# Designing a minibinder against carbonic anhydrase

How can a small helical protein grip a surface that offers charges, exposed backbone and only scattered nonpolar patches? This site on carbonic anhydrase posed that problem. Polar groups pay a price for leaving water, so a binder that covers them has to supply suitable partners.

Target sequence: MAANDLTPGFDDLLEANRSFADTFDLAGFDGVAKAGVAIVTCMDSRIDPLGMIGLKPGDAKIFRNPGGRVTPQALEALVLGAHLLNVQRILVIPHTRCAMASATEAELHERVTASAGSDSTWQSFSVVTDQEATLAEDVAKVRSHPLIPDTLQVGGFIYDVDSGLLTQLC

Starting binder, 81 residues: SLSEEELERVIDLAEKFLKEFFEVYGEYLNGKTEEEFEEFIKELKEELRKFWEEAQKKGEDVTANDIYREQKRLFNEWVKQ

Co-folded model of the target and the binder:
Amino acid sequence: MAANDLTPGFDDLLEANRSFADTFDLAGFDGVAKAGVAIVTCMDSRIDPLGMIGLKPGDAKIFRNPGGRVTPQALEALVLGAHLLNVQRILVIPHTRCAMASATEAELHERVTASAGSDSTWQSFSVVTDQEATLAEDVAKVRSHPLIPDTLQVGGFIYDVDSGLLTQLC
Amino acid sequence: SLSEEELERVIDLAEKFLKEFFEVYGEYLNGKTEEEFEEFIKELKEELRKFWEEAQKKGEDVTANDIYREQKRLFNEWVKQ
């Protein structure tokens, strides 16, 4: 083991971070959502959850997972956002050409098994067979949650990764 | 306004979501047991139907969000008991 135990391979990112820090202007911000917004969206690298709706760091709470799903962890984040962090509007945003909506679980396992060189079928991958119906159900799950105030606005949207347009569906 | 068929679908979703919630957090709900929760669910469904029926008699519109609002009110009261 190396004497100082630091994992190598991050120097380019740390150098970029030093440049980022030179012009940093968010010192002293608290963790509240200044725009009153929380976003549940996909982890897909093509999504810029702040920039795509004209927001900046400090403006919104952002939760990301595969497929932009309302999981127990997402609900935990939304409850905390609503009660402690100034969240008044919640957007649930899956996207077009999402891997979780474009493949069967078997197809995903075939690709992961081939890449890993090991069986992956013991790992659950939560695919979506009807994206619009799943979005409607996920939004209803937020709206019906006992700790989400009925004063909050909860909307469901699809983000088009090829045009950058956001379409509200519910 | 919800039709009777739409009402039953909304009630079924509310039941489904509350059961998922209880499975994750039930140990933290003021000592409520699984048996007490199942009894509450039965009473909740009847109360939501009555809520809708009374509104229909008065000519008042009821949306899914109105049902979720009433469900949250009844759940939060039950947890306090």

On the target, P72, E137, A140, K141, R143 and S144 lay in helices, while H145, P146, I148, P149 and D150 lay in loops. The binder faced them with helices 1 and 3. All structures and binding effects described here were computed, not measured in a laboratory.

Each design was made from the best design so far and compared with it. Mutations always refer to the binder.

## 1. Q71F and N76G

In helix 3, Q71 hydrogen-bonded to the backbone of target S144, and N76 grazed target P146. With both mutations applied, predicted binding was greatly reduced. No reliable pose emerged, and the pair was dropped. Phenylalanine cannot replace the amide's hydrogen bond and glycine tends to loosen helices, so either could have contributed.

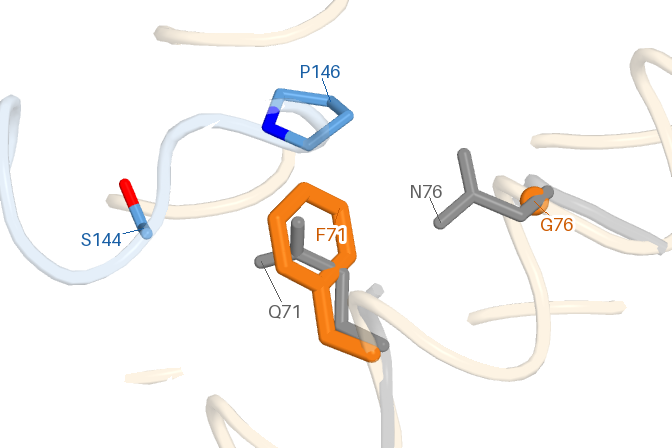
Q71F and N76G are overlaid on the earlier pose near S144 and P146, with old side chains gray, new ones orange and target residues blue. Only one of the repeated predictions is pictured each time, with dashes for its possible hydrogen bonds; only those that persist from model to model count as bonds in the text.

## 2. Q71F

This design changed only Q71, the partner of target S144. Predicted affinity worsened sharply, again without a credible pose, and the starting design was retained. Q71F was therefore damaging even without the glycine. A bulky nonpolar ring probably fitted poorly beside the target's polar backbone.

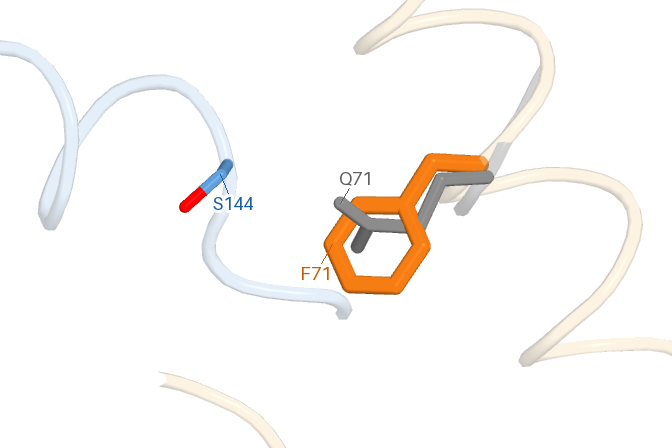
Q71F is overlaid on the earlier pose beside target S144.

## 3. K16E

K16, in helix 1, formed a salt bridge with target E137. Relative to the best design so far, K16E seemed to strongly disfavor the modelled complex and was discarded. No dependable pose was found. The likely cause was that an attractive charge pair had become two repelling carboxylates.

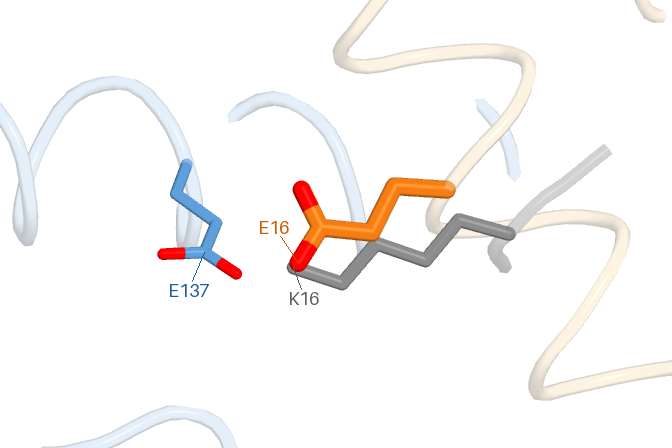
K16E is shown with target E137.

## 4. F21L

F21, in helix 1, packed against target H145. With leucine introduced, binding was expected to improve, and this became the best design so far. L21 rested against target P146 instead. A smaller, branched side chain may have fitted this loop more comfortably while still offering nonpolar surface to the proline ring.

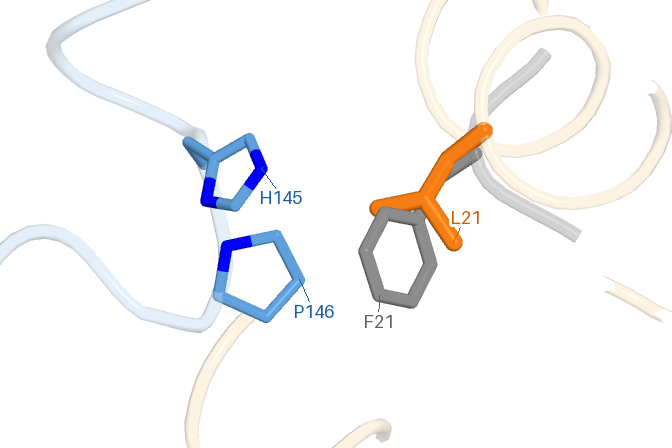
F21L is shown with target H145 and P146.

## 5. L13Y and K72E

L13, in helix 1, lay against target E137. K72, in helix 3, hydrogen-bonded to the backbone of target R143 and I148 and packed along S144, H145 and P146. With both replaced, predicted binding fell steeply, and the design was set aside without a trustworthy pose. Glutamate cannot donate hydrogen bonds to backbone carbonyls as lysine does, which offered one explanation, although the larger tyrosine may also have interfered.

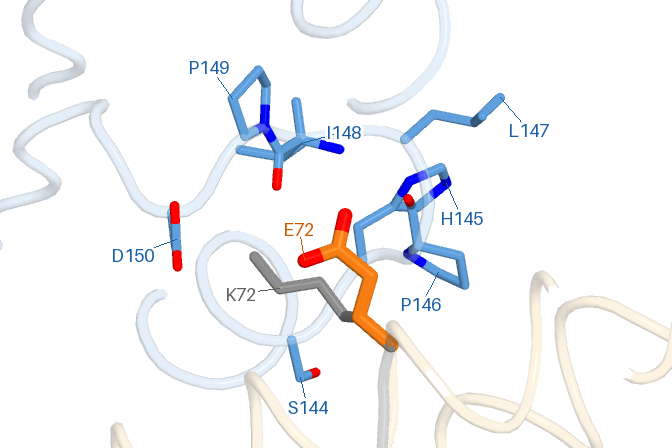
K72E is overlaid on the earlier pose beside the target stretch from S144 to D150.

## 6. F17M and Y25V

In helix 1, F17 packed across target E137, A140 and K141, whereas Y25 only brushed target P72. Computed affinity for the pair was much worse, no convincing pose remained, and neither mutation was kept. Flexible methionine may have been a poor substitute for a flat ring covering alanine and the carbon stems of two charged residues. Valine's low helix propensity could also have mattered.

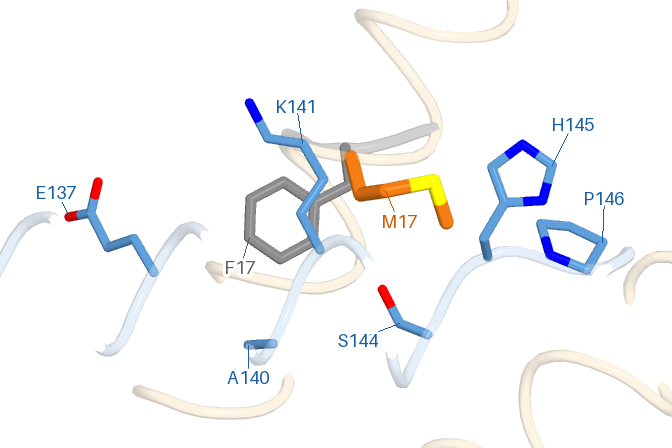
F17M is shown with target E137, A140, K141, S144, H145 and P146.

## 7. K16P, F17V and E20K

These helix 1 mutations replaced the K16 salt bridge to target E137, the F17 ring over E137, A140 and K141, and the E20 salt bridge to target K141. Together they seemed to weigh heavily against the predicted complex and were rejected. No pose could be trusted. Each was a plausible culprit: proline disrupts helices, valine covers less surface, and lysine would face another positive charge.

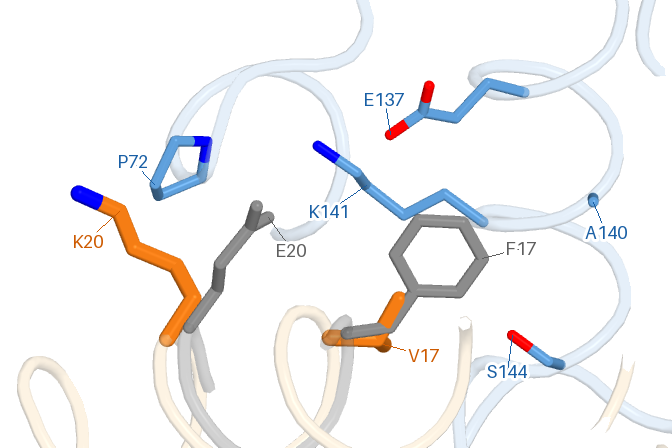
F17V and E20K are overlaid on the earlier pose near target P72, E137, A140, K141 and S144.

## 8. V24E

V24, in helix 1, packed against target P72. With glutamate in its place, binding was expected to stay about the same, so valine was retained. E24 still touched P72. Its methylene groups presumably supplied a similar contact while the carboxylate stayed in water.

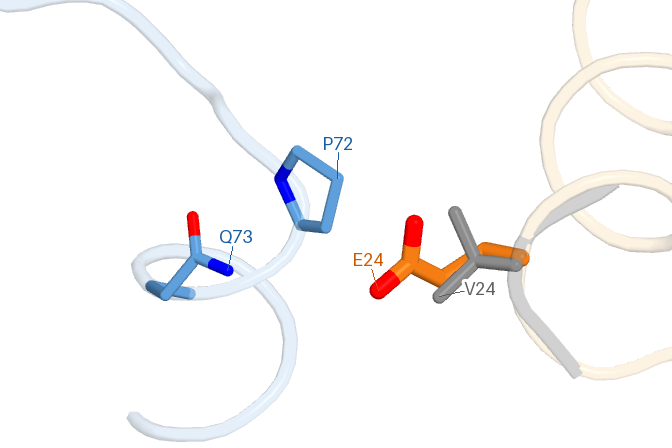
V24E is shown with target P72 and Q73.

## 9. Y68T, R69H and N76W

In helix 3 of the best design so far, Y68 packed on target A140, R143 and S144, R69 formed a salt bridge with target D150, and N76 hydrogen-bonded to the backbone of target P146. With all three mutations applied, predicted binding was reduced, and they were not kept.

T68 reached only S144, and H69 traded the salt bridge for a hydrogen bond and packing with D150. W76 kept the backbone bond and packed on target P146 and L147. Elsewhere, binder L21 gained contact with target H145, while binder K72 lost it and formed a salt bridge with D150. The new contacts apparently did not repay the losses, though no single mutation could be blamed.

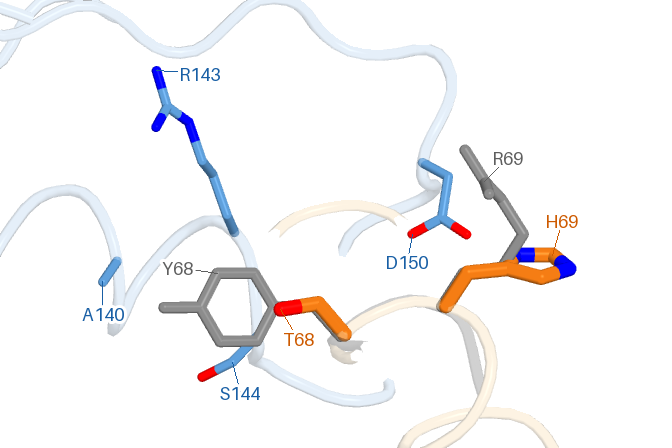
Y68T and R69H are shown with target A140, R143, S144 and D150.

## 10. F17V and K72P

F17 covered target E137, A140 and K141, while K72 engaged the target from R143 to P146 and at I148. Predicted affinity dropped drastically, leaving no reliable pose, and the pair was abandoned. Valine probably covered too little of the target helix, and proline would both remove the lysine's hydrogen bonds and strain helix 3. Their effects could not be separated.

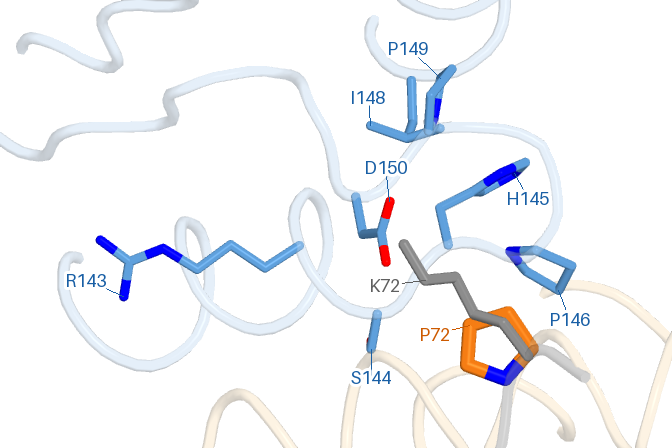
K72P is overlaid on the earlier pose near target R143, S144, H145, P146, I148, P149 and D150.

## 11. Q71M and K72E

Q71 now only skimmed target S144 and P146, while K72 still bonded to the backbone of target R143 and I148. These mutations seemed to strongly disfavor the computed complex and were discarded. Again no credible pose appeared. The result was consistent with a need for lysine at 72, but methionine also removed a polar group from the sensitive position 71.

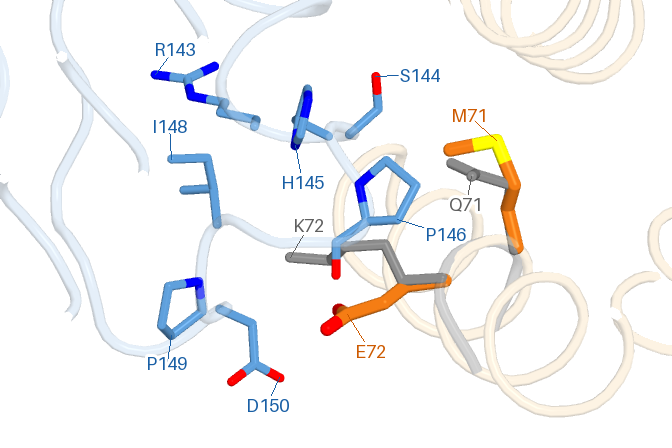
K72E and Q71M are overlaid on the earlier pose near target R143, S144, H145, P146, I148, P149 and D150.

## 12. E36D and T63E

Neither E36, in helix 2, nor T63, in a loop, made steady contact with the target. With the pair introduced, binding was expected to improve, and both were carried forward. D36 and E63 had no steady target contacts either, so the interface did not explain the gain.

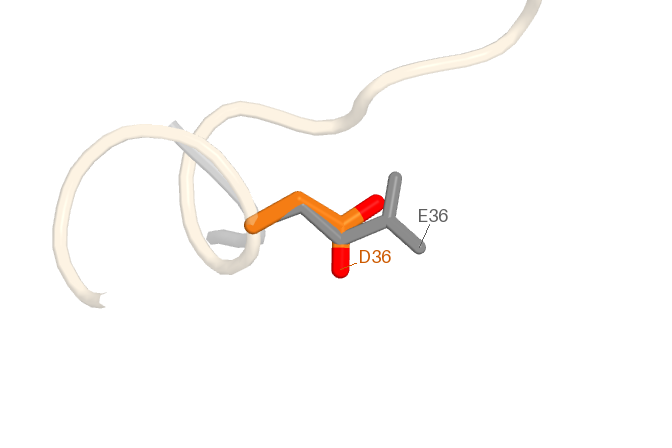
E36D is shown with no target residue close enough to draw.

## 13. L21W and Y68N

L21 packed on target P146, and Y68 on target R143 and S144. With both changed, predicted binding was greatly reduced, and the design was dropped. W21 merely grazed target H145, N68 packed only on S144, and binder N76 lost its hydrogen bond to the P146 backbone. Tryptophan may have been too large for the place leucine filled, while asparagine, like threonine earlier, may have been too short to replace tyrosine.

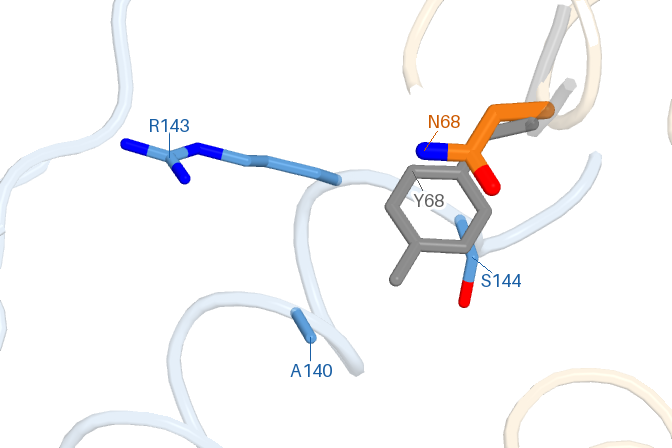
Y68N is shown with target A140, R143 and S144.

## 14. L7I and E70L

L7, in helix 1, and E70, in helix 3, had no lasting target contacts. Computed affinity improved, making this the best design so far. Neither new residue touched the target steadily. An effect on the binder's own packing was possible, but the contacts gave no explanation.

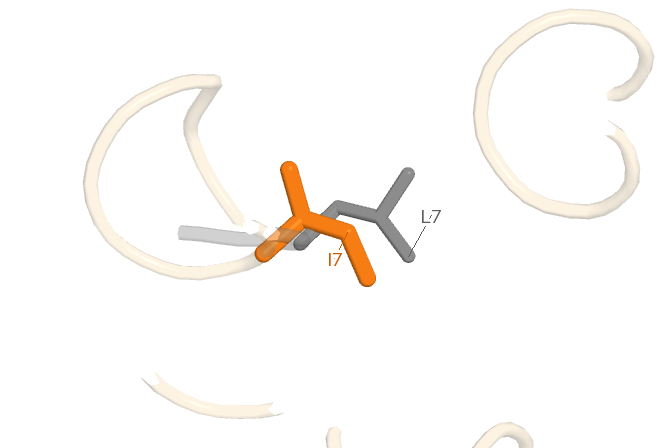
L7I is shown with no target residue near enough to draw.

## 15. L18I, F37L and F75Y

L18, in helix 1, brushed target P146, F37, in helix 2, had no steady target contact, and F75, in helix 3, packed on P146. The combination seemed to favor the predicted complex, and all three were kept. Y75 still packed on P146, while I18 and L37 made no steady contact. Tyrosine preserved an aromatic face, a common partner for proline, but the contacts did not reveal which mutation helped.

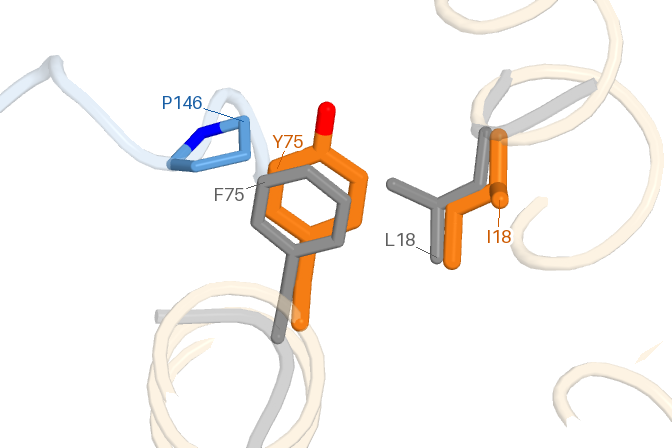
F75Y and L18I are shown with target P146.

## 16. E20D and Q71L

E20 formed a salt bridge with target K141, and Q71 lightly touched target S144. With both mutations introduced, binding was expected to weaken severely. No dependable pose remained, and the pair was rejected. Aspartate kept the charge but may have been too short to reach K141. Leucine was also another nonpolar replacement at 71, so either mutation could have been responsible.

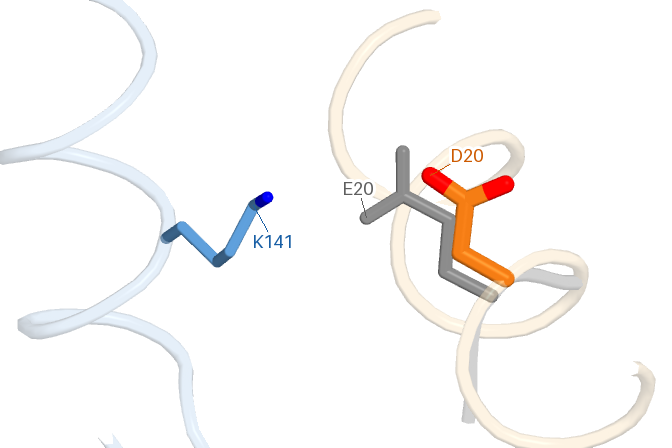
E20D is overlaid on the earlier pose beside target K141.

## What the predictions favored

The best design overall was design 15, which carried L7I, L18I, F21L, E36D, F37L, T63E, E70L and F75Y. It was predicted to bind far better than the starting design, with a confidently modelled interface.

Final sequence: SLSEEEIERVIDLAEKFIKELFEVYGEYLNGKTEEDLEEFIKELKEELRKFWEEAQKKGEDVEANDIYRLQKRLYNEWVKQ

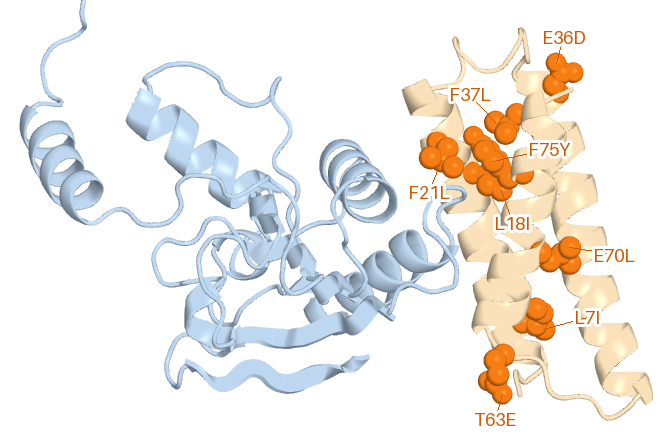
The final complex shows the target in pale blue and the binder in pale orange, with side chains that differ from the start as orange spheres.

On binder helix 1, the predictions favored complementary charges around an aromatic ring: K16 for target E137, E20 for target K141, and F17 across E137, A140 and K141, with L13 alongside. Leucine was preferred to phenylalanine at 21, against target P146. Position 24 accepted valine or glutamate beside target P72.

On helix 3, they favored K72 as a hydrogen-bond donor to the target backbone at R143 and I148, and R69 opposite target D150. Aromatic side chains suited 68, over target A140, R143 and S144, and 75, against P146. Polar glutamine remained the choice at 71, even where its contact was light.

The clearest changes to avoid, each tested alone, were K16E and Q71F. Evidence from combined mutations also argued, less directly, against replacing F17, E20, R69 or K72, shrinking Y68, placing tryptophan at 21, or putting proline in the contacting helices.